# Side-chain recognition between a nanobody and an isomerase subunit

An arginine sits on a loop just ahead of a helix that carries a glutamate, placing opposite charges side by side. Together with nearby helices rich in leucine and methionine, it forms a binding site on the target, the small subunit of isopropylmalate/citramalate isomerase from Methanocaldococcus jannaschii. The binder is a nanobody of 120 residues.

Target sequence: MRSIIKGRVWKFGNNVDTDAILPARYLVYTKPEELAQFVMTGADPDFPKKVKPGDIIVGGKNFGCGSSREHAPLGLKGAGISCVIAESFARIFYRNAINVGLPLIECKGISEKVNEGDELEVNLETGEIKNLTTGEVLKGQKLPEFMMEILEAGGLMPYLKKKMAESQ

Starting binder sequence: QVQLVESGGGMVQPGGSLRLSCAASGFTFSTIRMSWVRRAPGKGPEWVSDIDPHGEFTYYADSVKGRFTISRDNAKNTLYLQMNSLKPEDTALYYCVKVELTDFGRDLSWGQGTQVTVSS

Predicted complex (target, then binder):
């Protein structure tokens, strides 16, 4: 995983729930590439046609509320979303995203400082967010080191597999 | 208090099958990621398989893929590992492992293990 991310913003509001991210009728799929075809279609039916690898989602408060299922963050990762930045995350979504290797940053004020289509540069190690379109710099909440280690491995299971091999 | 009790191990000939079970208690099983880890004689732990809380996503080590199937029954608080086409290399102590990521760390809770021996 790259610690410096550059990408174009797709902006959404508050309380984007897991049905908005991945509608329940698509829960039959479990492969990232299958799920990717349907991400965000509860909020924007054309999103899968428009998103490009590396793009960044910006959300408001309580992003990922609703379901405890891993489909939503896995689908976003499968679609090539490099990072989700939000005012706040639903706690279960936050943990599920880390588990599947999808980077997240909590950033108070992000909704007021970025617009759809802005280009951001995000440092996952420091939490620094540069809006390359406007020149503004914001500071997101740094991820704890153990979560960064999990993200660098590609998710919780790759991380634990690696740790077990190292203890040989 | 967390309790994980594995069962279903035993001796089997190469090519045989076994089904391991893990009875879980002391936590809300349906919300927790579960794993099987094995320890072969004289070796460190090896991650075998993993399953999400809902039983919808499963993962396998390359050495067991296609031969082993992890599953869970959340109504019975039980984790399973179906092991088919067993090989001598599968001989190990198999542990049921509770895997939890919290805001403060990653926590593993281990059972005592069940022995699987594959010999001709």
């Amino acid at each position: 995983m790259r610690s410096i991310i550059k990408g174009r913003v797709w902006k959404f509001g508050n309380n984007v729930d897991t049905d908005a991210i991945l509608p329940a009728r698509y829960l039959v799929y479990t492969k990232p590439e299958e799920l990717a075809q349907f991400v965000m279609t509860g909020a924007d039916p054309d999103f899968p046609k428009k998103v490009k690898p590396g793009d960044i989602i910006v959300g408001g408060k309580n992003f990922g509320c609703g379901s405890s299922r891993e489909h939503a963050p896995l689908g976003l990762k499968g679609a090539g979303i490099s990072c989700v930045i939000a005012e706040s995350f639903a706690r279960i979504f936050y943990r599920n995203a880390i588990n599947v290797g999808l980077p997240l940053i909590e950033c108070k004020g992000i909704s007021e400082k970025v617009n759809e289509g802005d280009e951001l540069e995000v440092n996952l190690e420091t939490g620094e967010i540069k809006n390359l379109t406007t020149g503004e710099v914001l500071k997101g909440q740094k991820l704890p080191e153990f979560m960064m280690e999990i993200l660098e491995a590609g998710g919780l299971m790759p991380y634990l597999k690696k740790k077990m091999a190292e203890s040989q | 208090q967390v309790q994980l009790v594995e069962s279903g191990g035993g001796m089997v000939q190469p090519g045989g099958s076994l089904r391991l079970s893990c009875a879980a208690s002391g936590f809300t099983f349906s919300t927790i990621r579960m794993s099987w880890v094995r320890r072969a004689p004289g070796k460190g732990p090896e991650w075998v398989s993993d399953i999400d809380p809902h039983g919808e996503f499963t993962y396998y080590a390359d050495s067991v893929k296609g031969r082993f199937t992890i599953s869970r029954d959340n109504a019975k608080n039980t984790l399973y590992l179906q092991m088919n086409s067993l090989k001598p290399e599968d001989t190990a102590l198999y542990y049921c492992v509770k895997v939890e990521l919290t805001d403060f760390g990653r926590d593993l809770s281990w059972g005592q293990g069940t022995q699987v021996t594959v010999s001709s």

Residues are numbered sequentially along each chain, without an antibody numbering scheme. All structures and changes in binding described here are computed, not measured. Each mutant is compared with the parent sequence, meaning the best design up to that point.

## 1. Mutant E56V

Binder E56, in CDR2, forms a salt bridge with target R69 and lies against both R69 and H71. It is through E56V that the binder is modified, and its predicted affinity holds steady.

Valine keeps the contact with target H71 but gives up the ion pair. That pair may be worth little when made by a long, flexible glutamate. The parent sequence is retained.

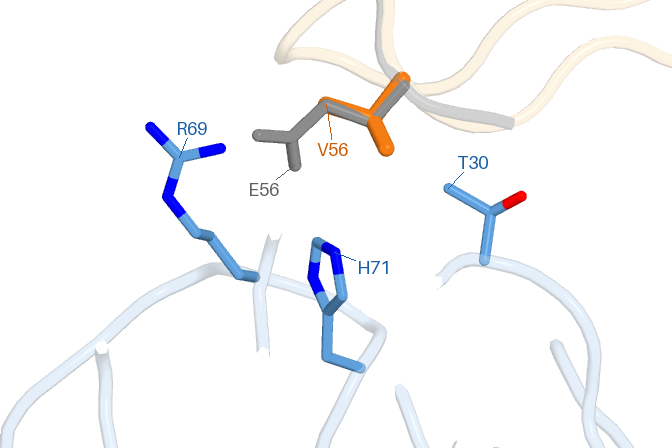
E56V beside target T30, R69 and H71, with the old side chain in gray, the new one in orange and target residues in blue. The close-ups each come from a single predicted structure, whose polar contacts are dashed; the discussion ignores those that don't recur across predictions.

## 2. Mutant G105L+R106Y

In the binder's CDR3, G105 grazes target F146, and R106 rests on target Y159. Owing to G105L+R106Y, the complex is predicted to strengthen.

Y106 reaches target L160 as well as Y159, while L105 stays at the margin. An aromatic ring plausibly suits this largely nonpolar helix better than a charged arginine, although neither mutation is tested alone. Both are carried forward.

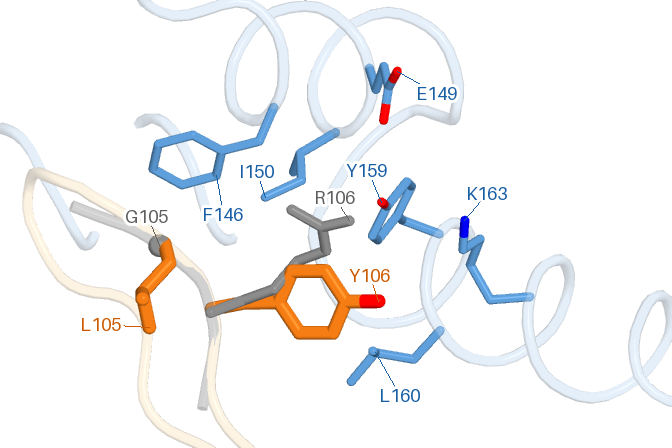
G105L+R106Y with target F146, I150, Y159 and L160.

## 3. Mutant E56D+F104E

Binder E56 pairs with target R69 and touches H71, while F104, in CDR3, only brushes target F146. With E56D+F104E, the modelled binder appears to hold the target more tightly.

D56 preserves the same contacts, E104 remains peripheral, and binder L101 now meets target R95. The shorter aspartate may form its salt bridge with less loss of freedom, and glutamate may suit a loosely engaged position better than phenylalanine. Their shares cannot be separated here, and both enter the parent sequence.

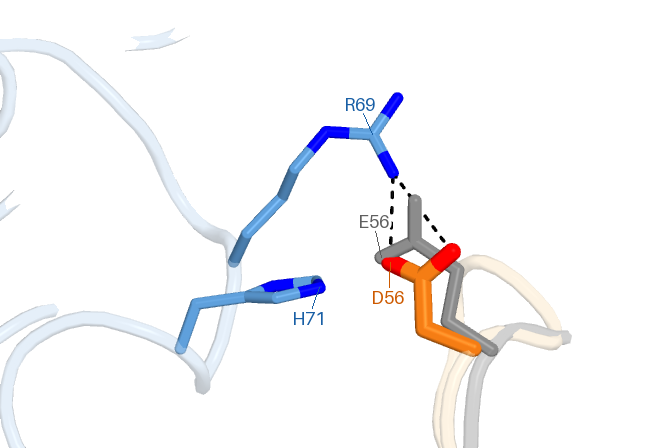
E56D beside target R69 and H71.

## 4. Mutant T102L+E104S

Binder T102, in CDR3, lies at the fringe of target R95, F146 and M147, and E104 skims F146. The binder is altered through T102L+E104S, and its computed affinity falls.

Neither new side chain makes a firm contact. Elsewhere, binder Y59 gains a hydrogen bond to target K161, while the framework loses contacts with target K161, M164 and Q168. These scattered shifts offer no clear explanation, and the mutant is set aside.

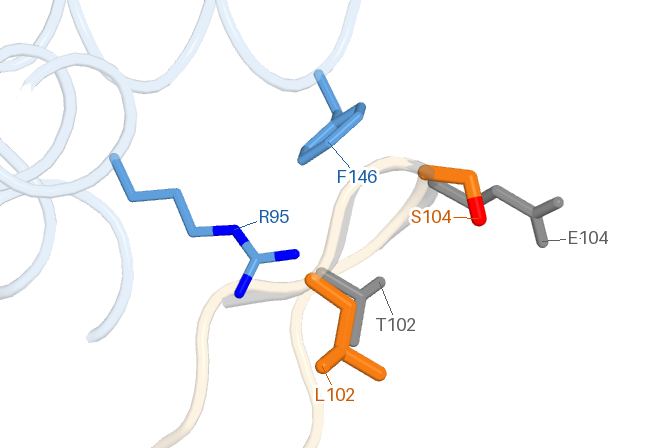
T102L+E104S near target R95 and F146.

## 5. Mutant D56V+E104S

Binder D56 pairs with target R69 and leans on H71, whereas E104 has only a glancing contact with target F146. As a result of D56V+E104S, the modelled complex weakens.

V56 lies against target T30 instead, and S104 remains marginal. The salt bridge to target R69 disappears, as does one between binder D103 and target R91. Lost charge pairing is a likely cause, though either mutation could contribute. Neither is kept.

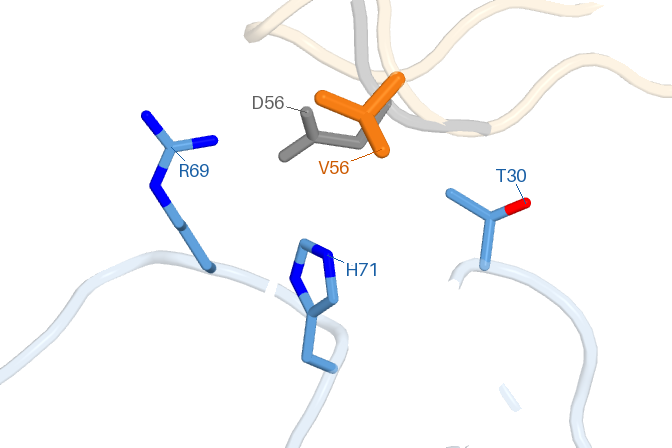
D56V with target T30, R69 and H71.

## 6. Mutant D56V

Here binder D56, the partner of target R69 and H71, is replaced alone. With D56V, the binder is predicted to bind less tightly.

Valine still touches target H71 but cannot pair with R69, and binder L101 slips from target R95. Since valine matches glutamate in the starting sequence, the inference is that aspartate's shorter reach matters along with its charge. D56 stays.

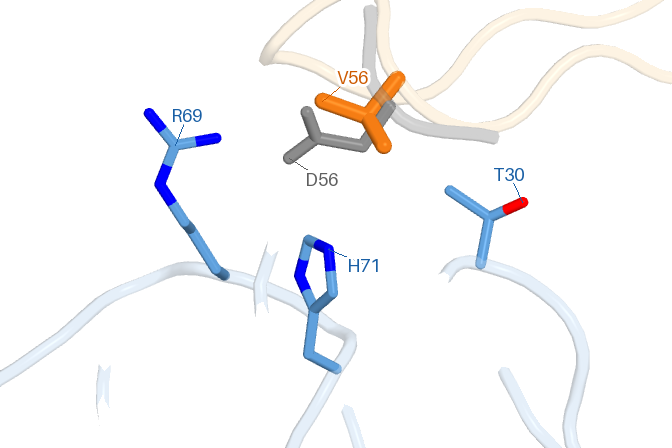
D56V next to target T30, R69 and H71.

## 7. Mutant E104S

Binder E104 makes only passing contact with target F146. It is through E104S alone that the binder changes, and its predicted affinity drops.

Serine is just as peripheral, so direct contact does not explain the loss. Binder D103 loses its salt bridge to target R91, and binder V99 leaves target L160, suggesting an indirect effect on the shape or electrostatics of CDR3. The parent sequence is unchanged.

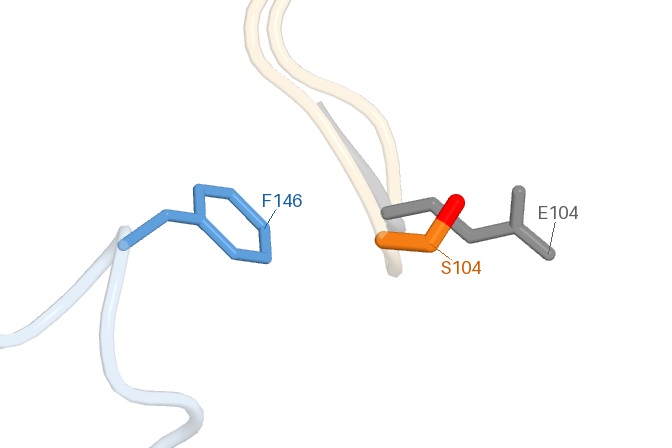
E104S beside target F146.

## 8. Mutant T102L+E104S+L105G

Binder T102, E104 and L105 all skirt target F146, with T102 also near target R95 and M147. Owing to T102L+E104S+L105G, the computed complex grows stronger.

The new residues remain loosely engaged, and no added contact accounts for the gain. However, this mutant differs from mutant 4 only by L105G, so restoring glycine turns a loss into a gain in this background. Glycine may permit a loop conformation that a bulky residue hinders. All three mutations are carried forward.

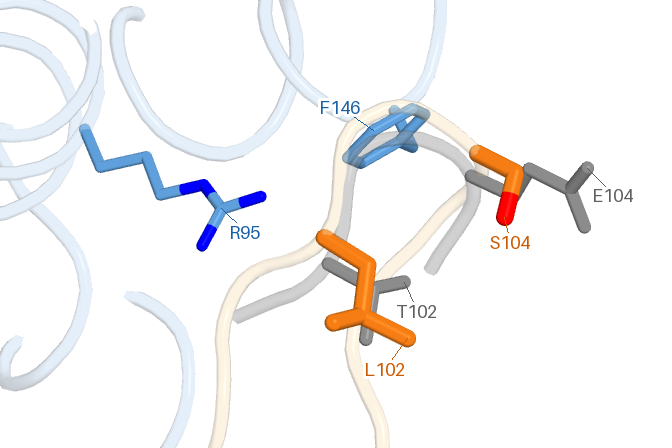
T102L+E104S with target R95 and F146.

## 9. Mutant Y59L+L102M+S104L

Binder Y59, in CDR2, has no persistent target contact in this parent sequence. Binder L102 grazes target F146 and M147, and S104 grazes F146. With Y59L+L102M+S104L, the binder is expected to bind about as tightly as before.

L59 settles against target M157, while M102 and L104 stay at the edge. Nonpolar bulk seems to bring little where it finds no close fit, although opposing effects could cancel. The mutant is not adopted.

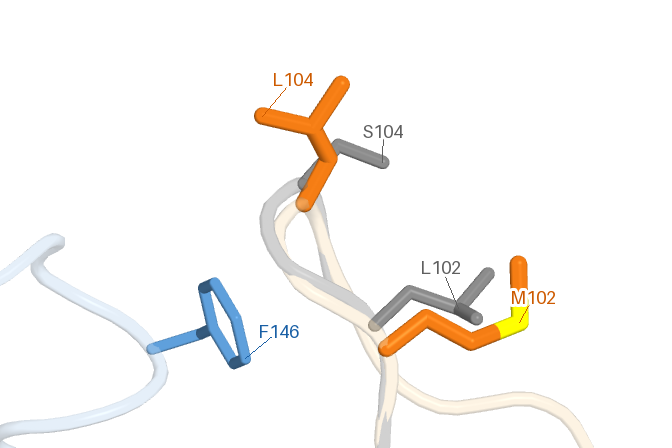
L102M+S104L near target F146.

## 10. Mutant D56V

With CDR3 revised, binder D56 still bridges to target R69 and contacts H71. The binder is modified through D56V, and its modelled affinity declines.

Valine now only skims target T30, R69 and H71, and binder L101 again loses its packing against target R95. The same outcome in a different background supports a preference for a short acidic side chain here. The parent sequence keeps D56.

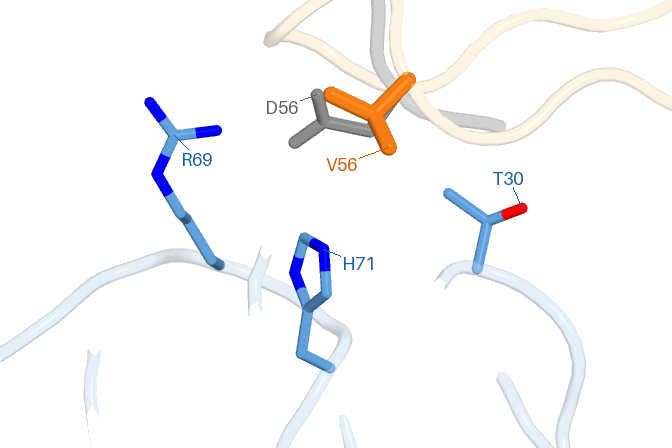
D56V among target T30, R69 and H71.

## 11. Mutant F57V+Y106V

Binder F57, in CDR2, nestles among target T30, E70, H71 and L74, while Y106 rests on target Y159. Following F57V+Y106V, the complex is predicted to remain about as stable as before.

V57 scarcely reaches the surface that the ring covers, whereas V106 contacts target L156 and L160. A loss at one position may therefore mask a gain at the other. The parent sequence stands.

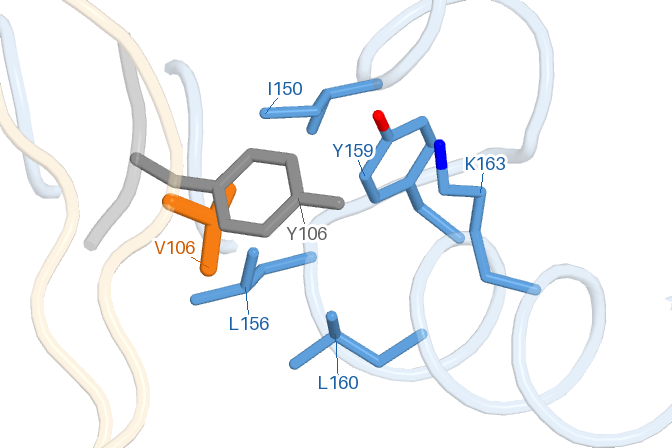
Y106V with target I150, L156, Y159 and L160.

## 12. Mutant Y106V

Binder Y106, lying against target Y159, is now replaced with F57 left in place. With Y106V, the binder appears in the prediction to grip the target more tightly.

Valine trades target Y159 for L156, and its compact, branched side chain probably fits this part of the helix better. Comparison with mutant 11 also implies that F57V carries a cost, consistent with the loss of ring packing. Y106V joins the parent sequence.

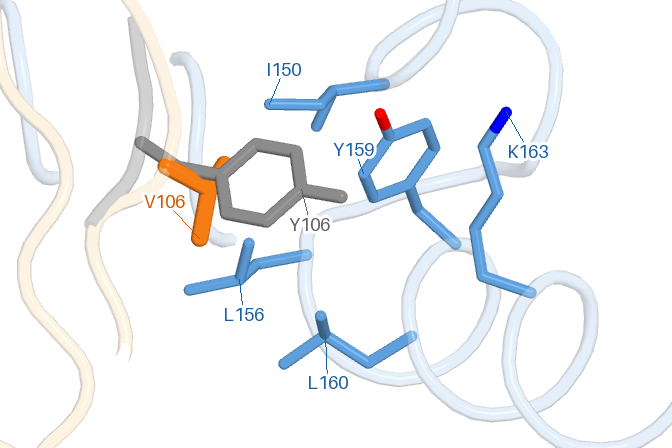
Y106V beside target I150, L156, Y159 and L160.

## 13. Mutant D103R+G105W

Binder D103, in CDR3, now forms its salt bridge with target R95, and G105 lies just within reach of target F146. It is through D103R+G105W that the binder is altered, and its predicted affinity falls.

The salt bridge vanishes, leaving R103 in faint contact with target R95, P144, F146 and M147. W105 finds no firm packing. Placing a positive charge near an arginine is probably unfavorable, but the tryptophan may share responsibility. Both mutations are dropped.

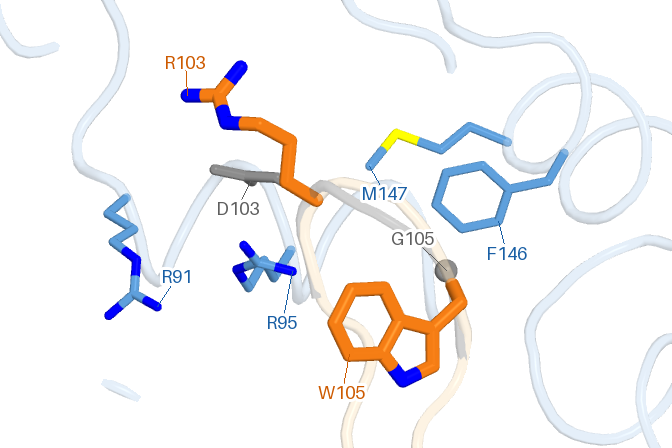
D103R+G105W with target R91, R95, F146 and M147.

## 14. Mutant R33H+D50K

Binder R33, in CDR1, forms a salt bridge with target E70, and D50, in CDR2, touches target M157. After R33H+D50K, the modelled complex holds together much as before.

H33 hydrogen-bonds to target E70, and K50 maintains the contact with M157. Each replacement appears able to take over its predecessor's role, at least when the two come together. The parent sequence remains as it is.

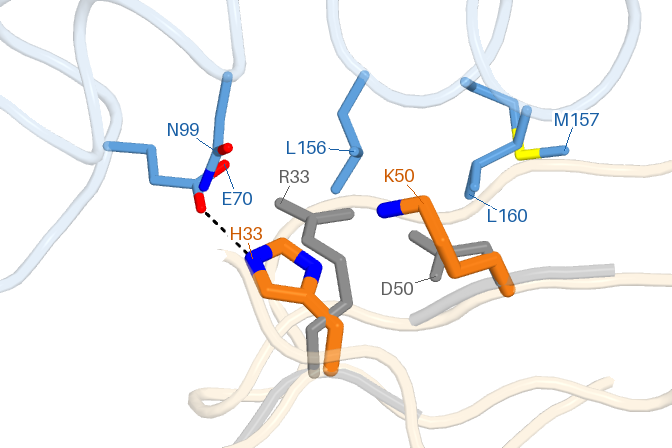
R33H+D50K near target E70, N99, L156 and M157.

## 15. Mutant L101W

Binder L101, in CDR3, fits against target R95, I98 and F146 and makes a backbone hydrogen bond to R95. With L101W, the binder is computed to bind less tightly.

Tryptophan spreads farther, reaching target Y94, M147 and I150 as well, but the hydrogen bond is lost. The large ring probably displaces the backbone, so that broader contact comes with a poorer fit. L101 is retained.

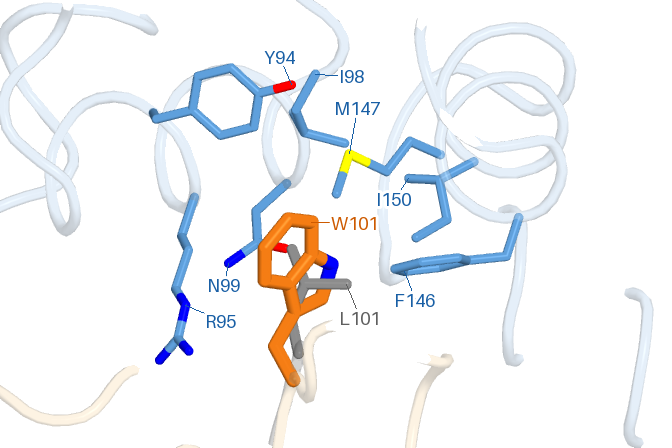
L101W among target Y94, R95, I98, F146, M147 and I150.

## 16. Mutant G105W

Binder G105, at the fringe of target F146, is changed alone. Owing to G105W, the predicted complex weakens.

Tryptophan makes no more than a glancing contact. Binder V106 now meets target F146, while binder L101 loses its packing on target R95. As with leucine at position 105, bulk seems to disturb the loop without earning a useful contact. Glycine stays.

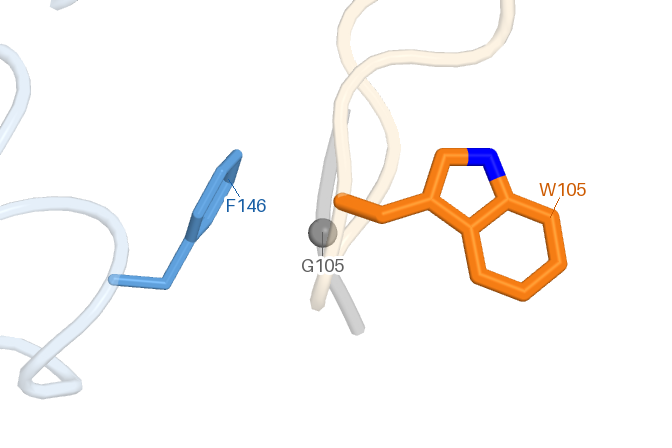
G105W beside target F146.

## What the target asks of a binder

The best design overall is mutant 12, which differs from the start by E56D+T102L+F104S+R106V. It is predicted to bind far better than the starting sequence, and its interface is modelled with confidence.

Final binder sequence: QVQLVESGGGMVQPGGSLRLSCAASGFTFSTIRMSWVRRAPGKGPEWVSDIDPHGDFTYYADSVKGRFTISRDNAKNTLYLQMNSLKPEDTALYYCVKVELLDSGVDLSWGQGTQVTVSS

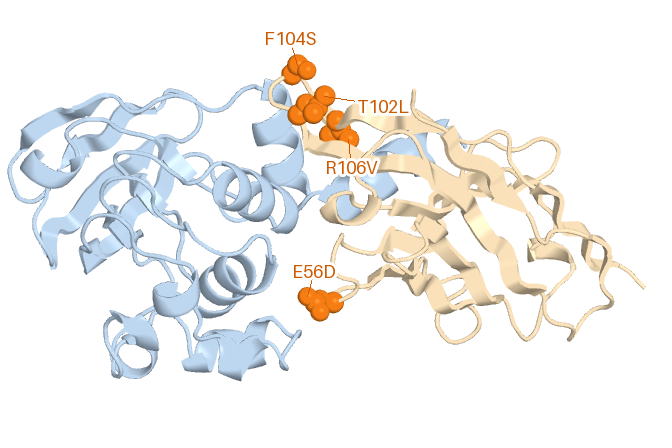
The whole final complex, with the target in pale blue, the binder in pale orange and the side chains that differ from the start as orange spheres.

At the charged parts of the site, the predictions favor complementary partners: a short acid at binder position 56 for target R69, and probably an acid at 103 for target R95. Binder R33 pairs with target E70, though histidine serves when accompanied by D50K. Binder H54, never varied, hydrogen-bonds to target S68.

On nonpolar surfaces, they favor a side chain of matching size: an aromatic ring at binder position 57 against target H71 and L74, leucine at 101 against target I98 and F146, and a compact valine at 106 against target L156. Binder V37, W47, D50, Y59 and W110 cover the helix bearing target M157 and M164, although their separate contributions are untested.

The predictions disfavor valine in place of binder D56 or F57, tryptophan at 101, and probably charge reversal at 103. Binder positions 102 and 104 lie at the margin and yield no simple rule. Position 105, equally marginal, is best left as glycine, free of bulky side chains.